Swapping residues in a nanobody against 7,8-dihydroneopterin aldolase

The target is 7,8-dihydroneopterin aldolase from Actinomycetota: MADLIEIKGIKSFGFHGVFESENIKGQDFFVDVLLELDLTRASVTDDVTDTVNYAEITDLVVEEITGERVALIEKLAGRIATRIKVVFPQVATVSVTVHKPQAPVSAQVKDISVTITR

The starting nanobody, numbered sequentially along its chain: QVQLVESGGGLVQAGGSLRLSCAASRSLSIILAIGWYRQAPGKQRELVADIYNSGRINYADSVKGRFTIARDNAKNTAYLQMNSLKPEDTAVYYCNAILRSPRGTDLWGQGTQVTVSS

This is the structural model for those sequences.
């Protein structure tokens, strides 16, 4: 299977982080989702019920970013990936990348991200 | 044990200025970020401004252009210059520092009252 659905840069504001001040002030998070699945049927039928609706994926991701706070973006990425696999069992592999460009580190960085594959 | 001591609060008329100081009992070199949060009666604590040791600065939208944060490492002190004060700026202002620590440690000052009369 080589067919992919990719959604890049899902932005939402969340309160994830290890520091109490992060939990108060919040920050923007960005999420990329890559789904590996078989799109043969949808590519022929032109029927949304034969694929995974990417609008539903983006809604799920925004819900997780704005939802229950976690300390680690590894946990957030894992929670998103697991939920996608449960809700859309036709997905063979999901890779979820969570970006936290405003992470509180001493160095100047352009970005910090983690990727979880399930 | 690191302590944060705020000073510079008080009563001021609308349109006036105040300068808050936050003195740390130890070197700011162990501090990733230092900043100010405020809490008005009946409201949740919110970020006002913070400054990272990297030089990154954040302001709440409600104070941009009116407030300026700076740090003086030689004096182990952070400053918040508050100009064009409005009655809605009335709150207890808390200094916060996040430490270079694997556990994600926050420190909070005791707070200083700022009251802006109309």
């Amino acid at each position: 299977m080589a067919d992919l659905i990719e959604i890049k840069g899902i932005k939402s504001f969340g309160f994830h982080g290890v520091f109490e001040s992060e939990n108060i002030k919040g920050q923007d998070f960005f999420v990329d989702v890559l789904l590996e699945l078989d799109l043969t049927r949808a590519s022929v039928t032109d029927d949304v019920t034969d694929t995974v609706n990417y609008a539903e994926i983006t809604d799920l991701v925004v819900e997780e970013i704005t939802g229950e706070r976690v300390a680690l973006i590894e946990k957030l990425a894992g929670r998103i990936a697991t939920r996608i696999k449960v809700v859309f069992p036709q997905v063979a592999t999901v890779s979820v990348t969570v970006h936290k460009p405003q992470a509180p580190v001493s160095a100047q960085v352009k970005d910090i991200s983690v990727t979880i594959t399930r | 044990q690191v302590q944060l001591v705020e000073s510079g609060g008080g009563l001021v008329q609308a349109g006036g200025s105040l300068r808050l100081s936050c003195a740390a009992s130890r070197s700011l070199s162990i501090i990733l970020a230092i900043g100010w949060y405020r809490q008005a009666p009946g409201k949740q604590r919110e970020l006002v401004a913070d400054i990272y040791n990297s030089g990154r600065i954040n302001y709440a939208d409600s104070v941009k252009g009116r407030f300026t944060i700076a740090r003086d490492n030689a004096k182990n002190t952070a400053y918040l210059q508050m100009n064009s004060l409005k009655p809605e700026d009335t709150a207890v202002y808390y200094c916060n520092a996040i430490l270079r620590s694997p556990r994600g440690t926050d420190l909070w000052g005791q707070g200083t009252q700022v009251t802006v009369s109309s």

All structures and binding effects here come from computation, not experiment.

Q: The starting nanobody is the template, the best design so far. Its CDR1 residue L32 rests on target S106, and T105 in CDR3 grazes target F19. What does L32I+T105E do?

A: The candidate is predicted to bind far worse. It has no reliable modelled pose, so contacts cannot show whether the branched isoleucine or the added charge is responsible.

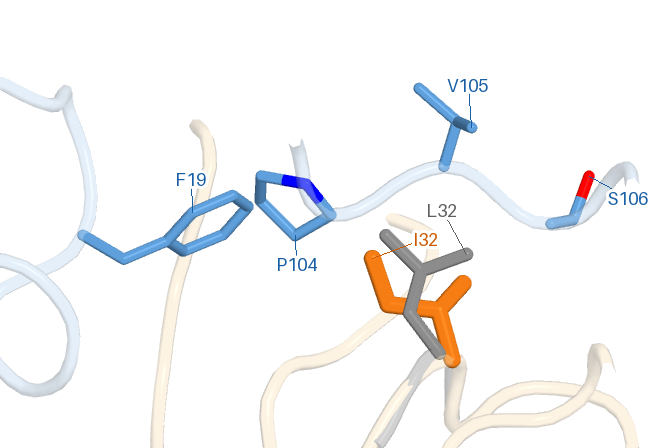
L32I laid onto the template's pose near target F19 and P104 to S106, with the old side chain gray, the new one orange and target residues blue. Throughout, dashed lines are the polar contacts of just the one model drawn; the discussion ignores those that don't recur across predictions.

Q: What about L32I+S54A, which pairs the same CDR1 swap with a change at CDR2's S54, hydrogen-bonded through its backbone to target Q108?

A: Predicted affinity increases, and this becomes the template. I32 lies against target P104 and V105, a nonpolar patch that plausibly suits it, while A54 only brushes S106 and Q108. Neither swap can claim the gain alone, but T105E now looks the likelier cause of the earlier drop.

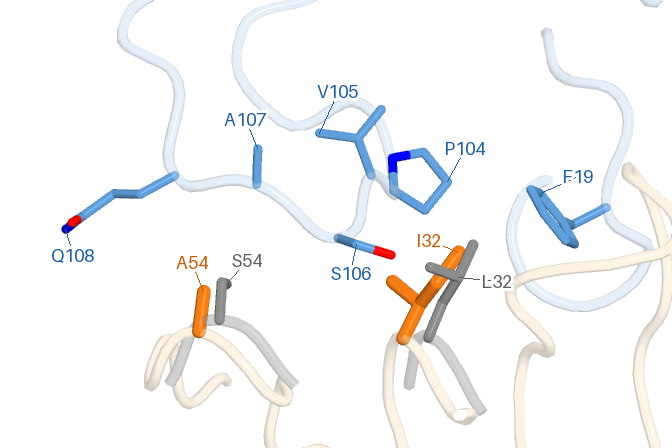
L32I+S54A near target P104 to Q108.

Q: Binder A33 in CDR1 has no steady contact, and N96 in CDR3 skims target S21. How does A33I+N96D fare?

A: It comes out ahead in the prediction, and both swaps are kept. I33 reaches target P104, perhaps filling space that alanine leaves empty, while D96 still only skims S21. Binder Y52 leaves target K25 and P104 to hydrogen-bond with the Q102 backbone. Binder R56 loses its bond to that backbone, and N58 gains one to Q102.

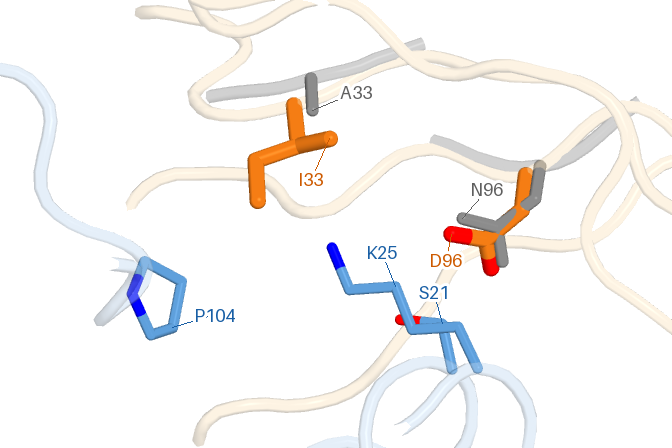
A33I+N96D with target S21, K25 and P104.

Q: Binder D96 and T105 make only glancing contact with target S21 and F19, respectively. What follows from D96E+T105I?

A: This candidate is a poorer predicted binder. The longer E96 hydrogen-bonds to target S21, and I105 stays peripheral. Binder D106 loses its packing against target E20 and S21, so the new bond may come at a neighbor's expense.

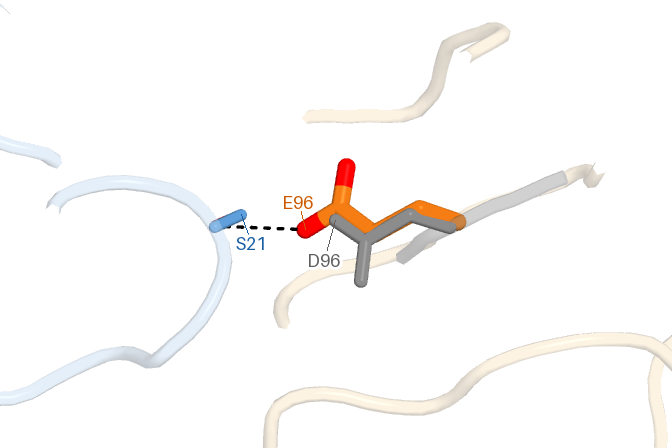
D96E beside target S21.

Q: In CDR2, D50 forms a salt bridge with target K25, and Y52 both presses against Q102 and bonds to its backbone. What happens with D50E+Y52L?

A: Predicted affinity decreases sharply. E50 keeps the salt bridge, but L52 finds no steady partner, and binder R56 and N58 lose contacts with target Q102. Leucine has neither tyrosine's ring nor its hydroxyl, which probably weakens this cluster.

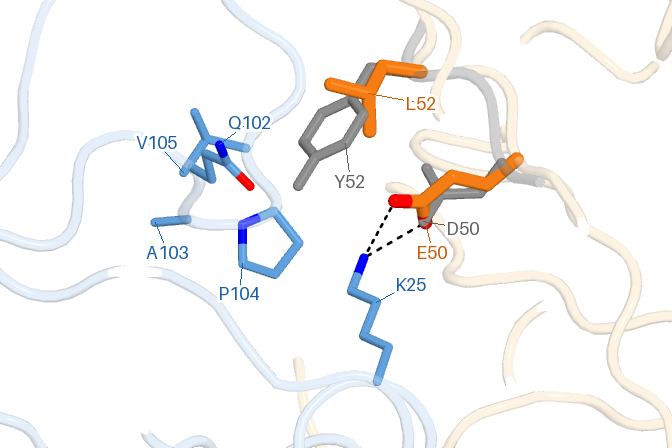
D50E+Y52L near target K25 and Q102 to V105.

Q: N53 in CDR2 hardly reaches target S106, while I98 in CDR3 sits against target F19. What is the effect of N53Y+I98E?

A: The pair is predicted to improve binding and enters the template. Y53 packs against target S106. E98 keeps the F19 contact, hydrogen-bonds to S21 and forms a salt bridge with K25, although it lies near the like-charged E22. Either the broader ring or the new polar contacts could explain the gain.

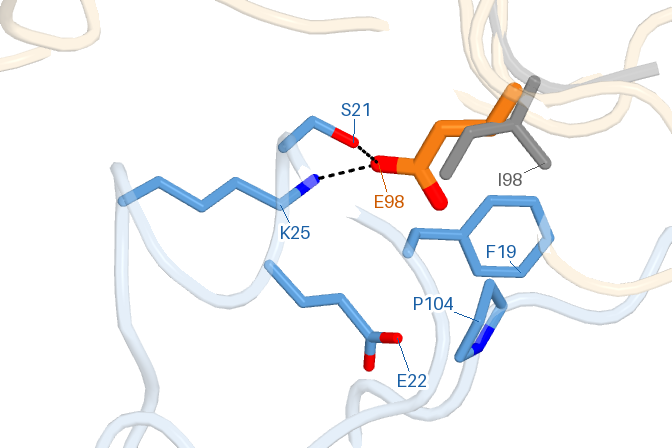
I98E among target F19, S21, E22, K25 and P104.

Q: Binder Y52 holds target Q102, and E98 engages target F19, S21 and K25. Where does Y52K+E98V land?

A: It comes out far behind in the prediction. K52 only grazes target Q102 and A103, binder N58 loses its bond to Q102, and V98 retains just F19. Since the similar isoleucine serves at position 98 in earlier templates, losing the tyrosine is the likelier cause.

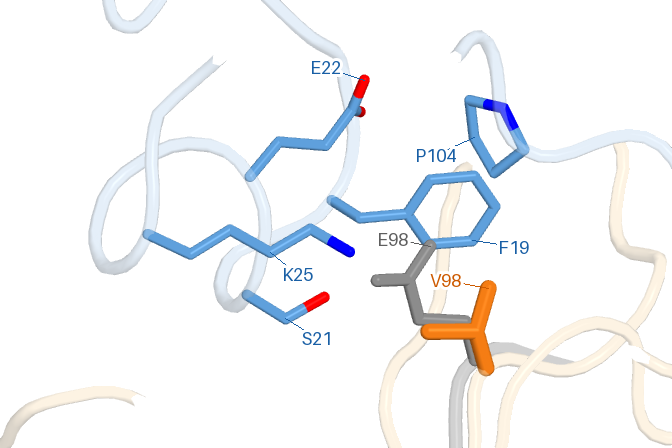
E98V among target F19, S21, E22, K25 and P104.

Q: E98Q+R103I removes the charge facing target K25 and replaces a CDR3 arginine that leans on target V18. How does it compare?

A: Predicted affinity is about unchanged, and the template stays. Q98 keeps the F19 contact and the S21 hydrogen bond without the salt bridge, while I103 scarcely meets V18. The bridge may be dispensable, perhaps because repulsion from target E22 offsets it.

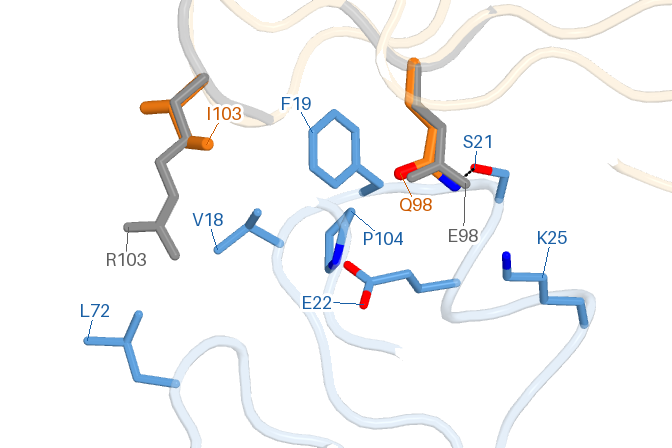
E98Q+R103I near target V18, F19, S21, E22 and K25.

Q: Binder Y52 bonds to target Q102, and Y53 covers target S106. What comes of Y52W+Y53L?

A: The candidate is predicted to bind much worse. W52 settles on target P104 instead of Q102, and L53 barely reaches S106. Binder R56 and N58 lose bonds to target P101 and Q102, respectively. An aromatic ring alone may be insufficient at position 52, though Y53L could share the blame.

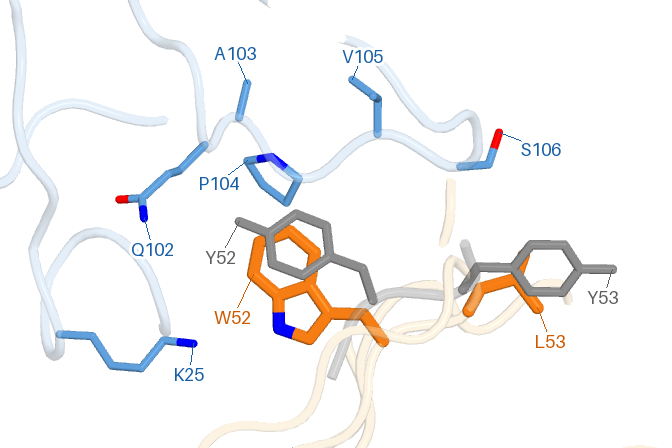
Y52W+Y53L along target Q102 to S106.

Q: How about I32L+Y52V, which changes the binder's contact with target P104 and V105 along with the tyrosine at target Q102?

A: These swaps are predicted to impair binding severely. L32 spreads across target F19 and P104 to S106, but the short V52 only brushes V105. Broader nonpolar contact apparently cannot replace tyrosine's hydrogen bonds to Q102.

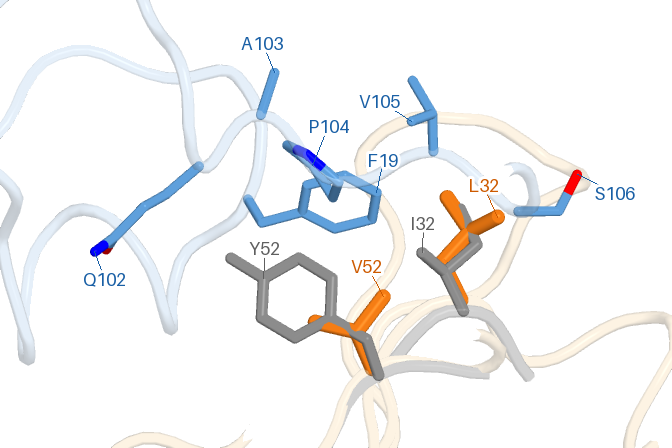
I32L+Y52V near target F19 and Q102 to S106.

Q: D96H+T105M returns to the binder positions that skim target S21 and F19. What does it do?

A: Predicted affinity decreases. H96 packs against target S21, while binder D106 and W108 stop doing so, and M105 remains marginal. As with glutamate, a larger residue at 96 may crowd its neighbors, although position 105 changes in both candidates.

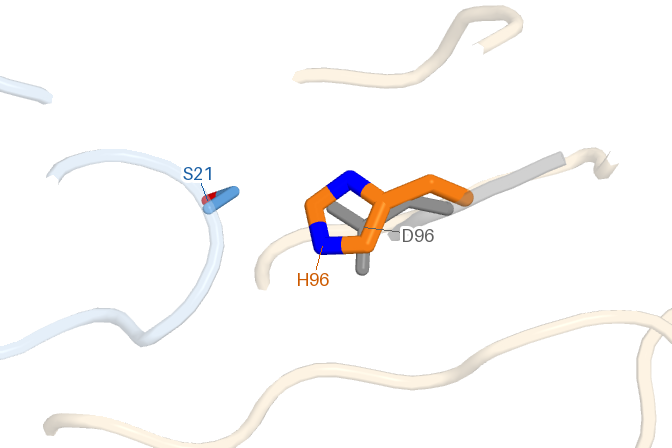
D96H beside target S21.

Q: R56 in CDR2 bonds to the backbone of target P101 and V109. D106 in CDR3 bonds to the backbone of target E20 and S21, and to the S21 side chain. What is predicted for R56V+D106H?

A: It is a far poorer predicted binder, with no dependable pose. Both swaps remove hydrogen-bonding groups that may act as anchors, but their effects cannot be separated.

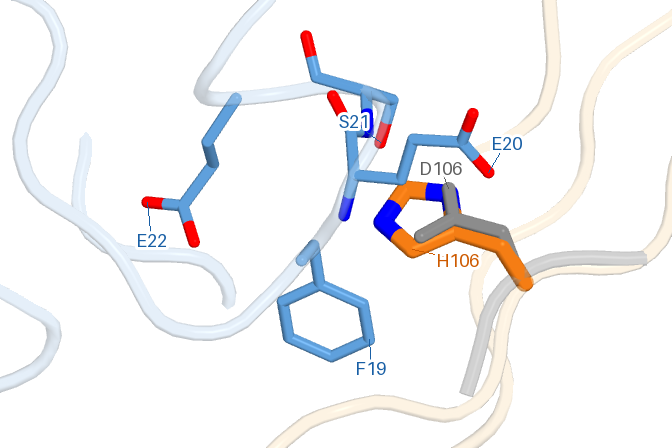
D106H laid onto the template's pose near target F19 to E22.

Q: I30 in CDR1 lightly touches target S106. How does I30F+D106H do, changing it together with the aspartate at target E20 and S21?

A: This candidate also comes out far behind in the prediction and lacks a trustworthy pose. The shared D106H is the natural suspect, since histidine cannot reproduce a carboxylate's hold on backbone amides, but it is never tested alone.

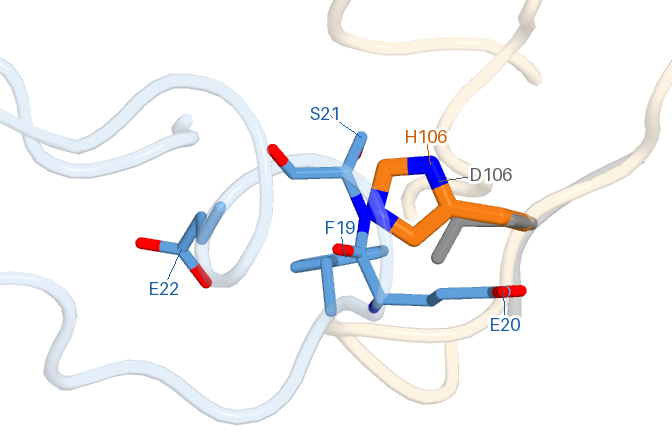
D106H placed on the template's pose beside target F19, E20, S21 and E22.

Q: Binder I32 lies on target P104 and V105, while G104 in CDR3 grazes target V18 and F19. What results from I32P+G104E?

A: Predicted affinity decreases steeply, and no pose is modelled with confidence. Adding proline and removing glycine both restrict a backbone, so either loop might be distorted, but there are no contacts to confirm this.

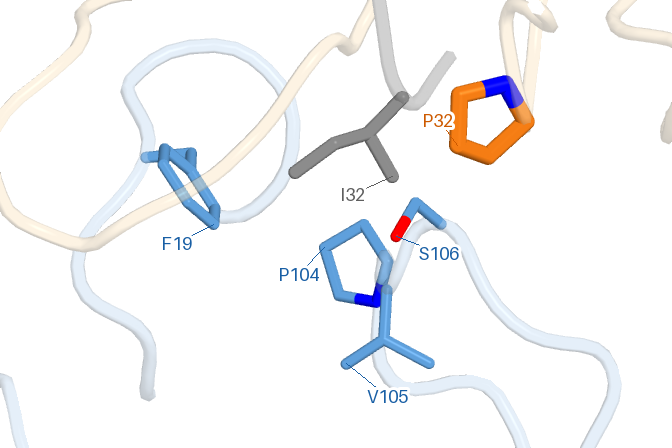
I32P near target F19 and P104 to S106.

Q: Binder E98 pairs with target K25, and D106 holds target E20 and S21. What does E98K+D106T bring?

A: It is predicted to bind far worse, with no convincing pose. Lysine could repel target K25, and threonine may be too short to make the aspartate's hydrogen bonds.

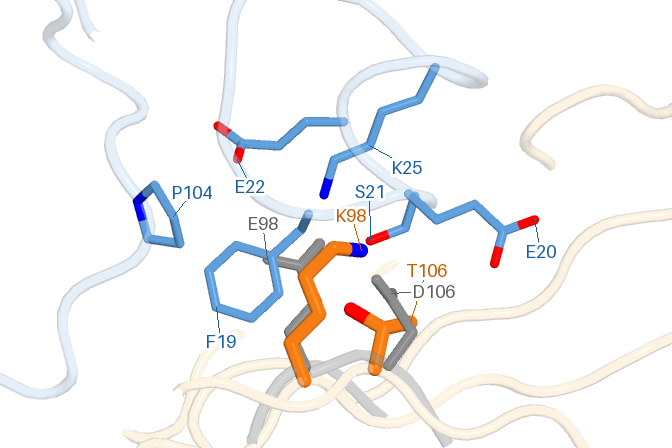
E98K+D106T laid onto the template's pose near target F19 to E22 and K25.

Q: At those same positions, facing target F19, E20, S21 and K25, what about E98I+D106E?

A: The prediction is roughly level, so the template is retained. I98 contacts only target F19, while E106 preserves the hydrogen bonds to E20 and S21. Binder Y37 and W108 regain packing on target S21 and E20, respectively. This suggests that position 106 needs a carboxylate, while 98 is more flexible.

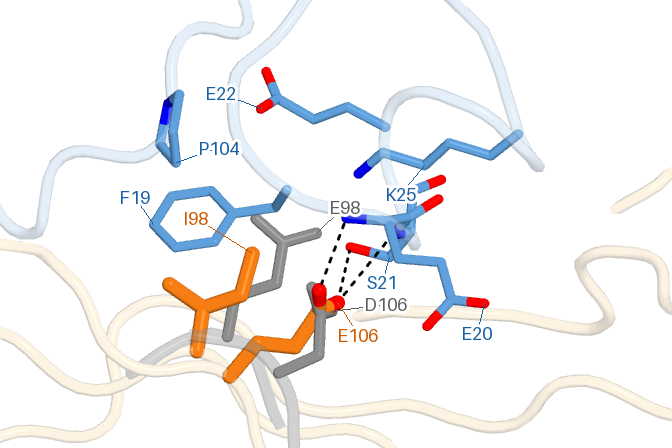
E98I+D106E near target F19 to E22 and K25.

Q: Binder R56 reaches the backbone of target P101 and V109 and rests on Q102, while D96 skims target S21. How does R56G+D96E turn out?

A: The pair is predicted to impair binding greatly. G56 merely grazes target Q108, and binder Y52 and N58 lose contacts with Q102. E96 again bonds to target S21. The earlier D96E candidate suffers less, so losing the arginine probably accounts for much of this drop.

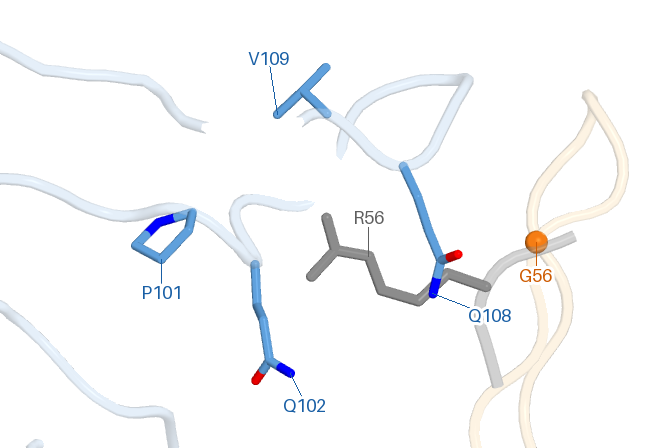
R56G near target P101, Q102, Q108 and V109.

Q: Which design is best overall?

A: The template carrying L32I+A33I+N53Y+S54A+N96D+I98E, which has a confidently modelled interface and is predicted to bind far better than the start.

Its sequence is: QVQLVESGGGLVQAGGSLRLSCAASRSLSIIIIIGWYRQAPGKQRELVADIYYAGRINYADSVKGRFTIARDNAKNTAYLQMNSLKPEDTAVYYCDAELRSPRGTDLWGQGTQVTVSS

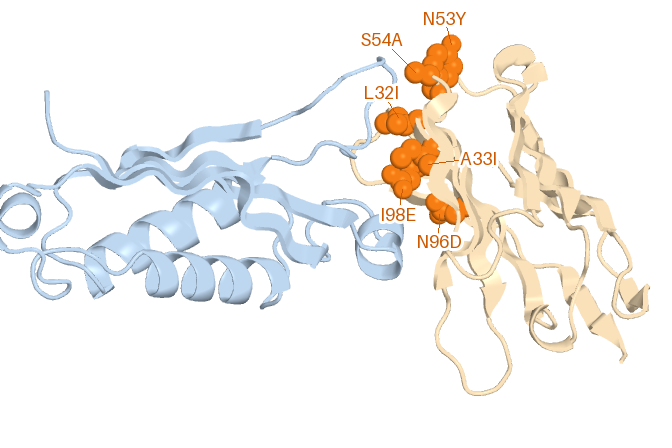
The whole final complex, with the target pale blue, the binder pale orange and side chains that differ from the start as orange spheres.

Q: What does this target want from a binder?

A: Along target P101 to V109, the predictions favor tyrosine at binder position 52 and arginine at 56, hydrogen-bonding to the loop with help from N58. Isoleucines at 32 and 33 cover target P104, and Y53 rests on S106. Around target F19 to K25, they favor a carboxylate at binder 106 for the E20 and S21 backbone. Binder D50 pairs with target K25, and framework Y37, L47 and W108 pack against the helix. Binder 98 should reach target F19, with glutamate, glutamine or isoleucine all workable.

The predictions argue against replacing binder Y52 or R56, removing the acid at 106 or enlarging 96. Proline at 32, lysine at 98 and glutamate at 104 or 105 are also suspect. Because all swaps come in pairs, these preferences for single positions remain inferences.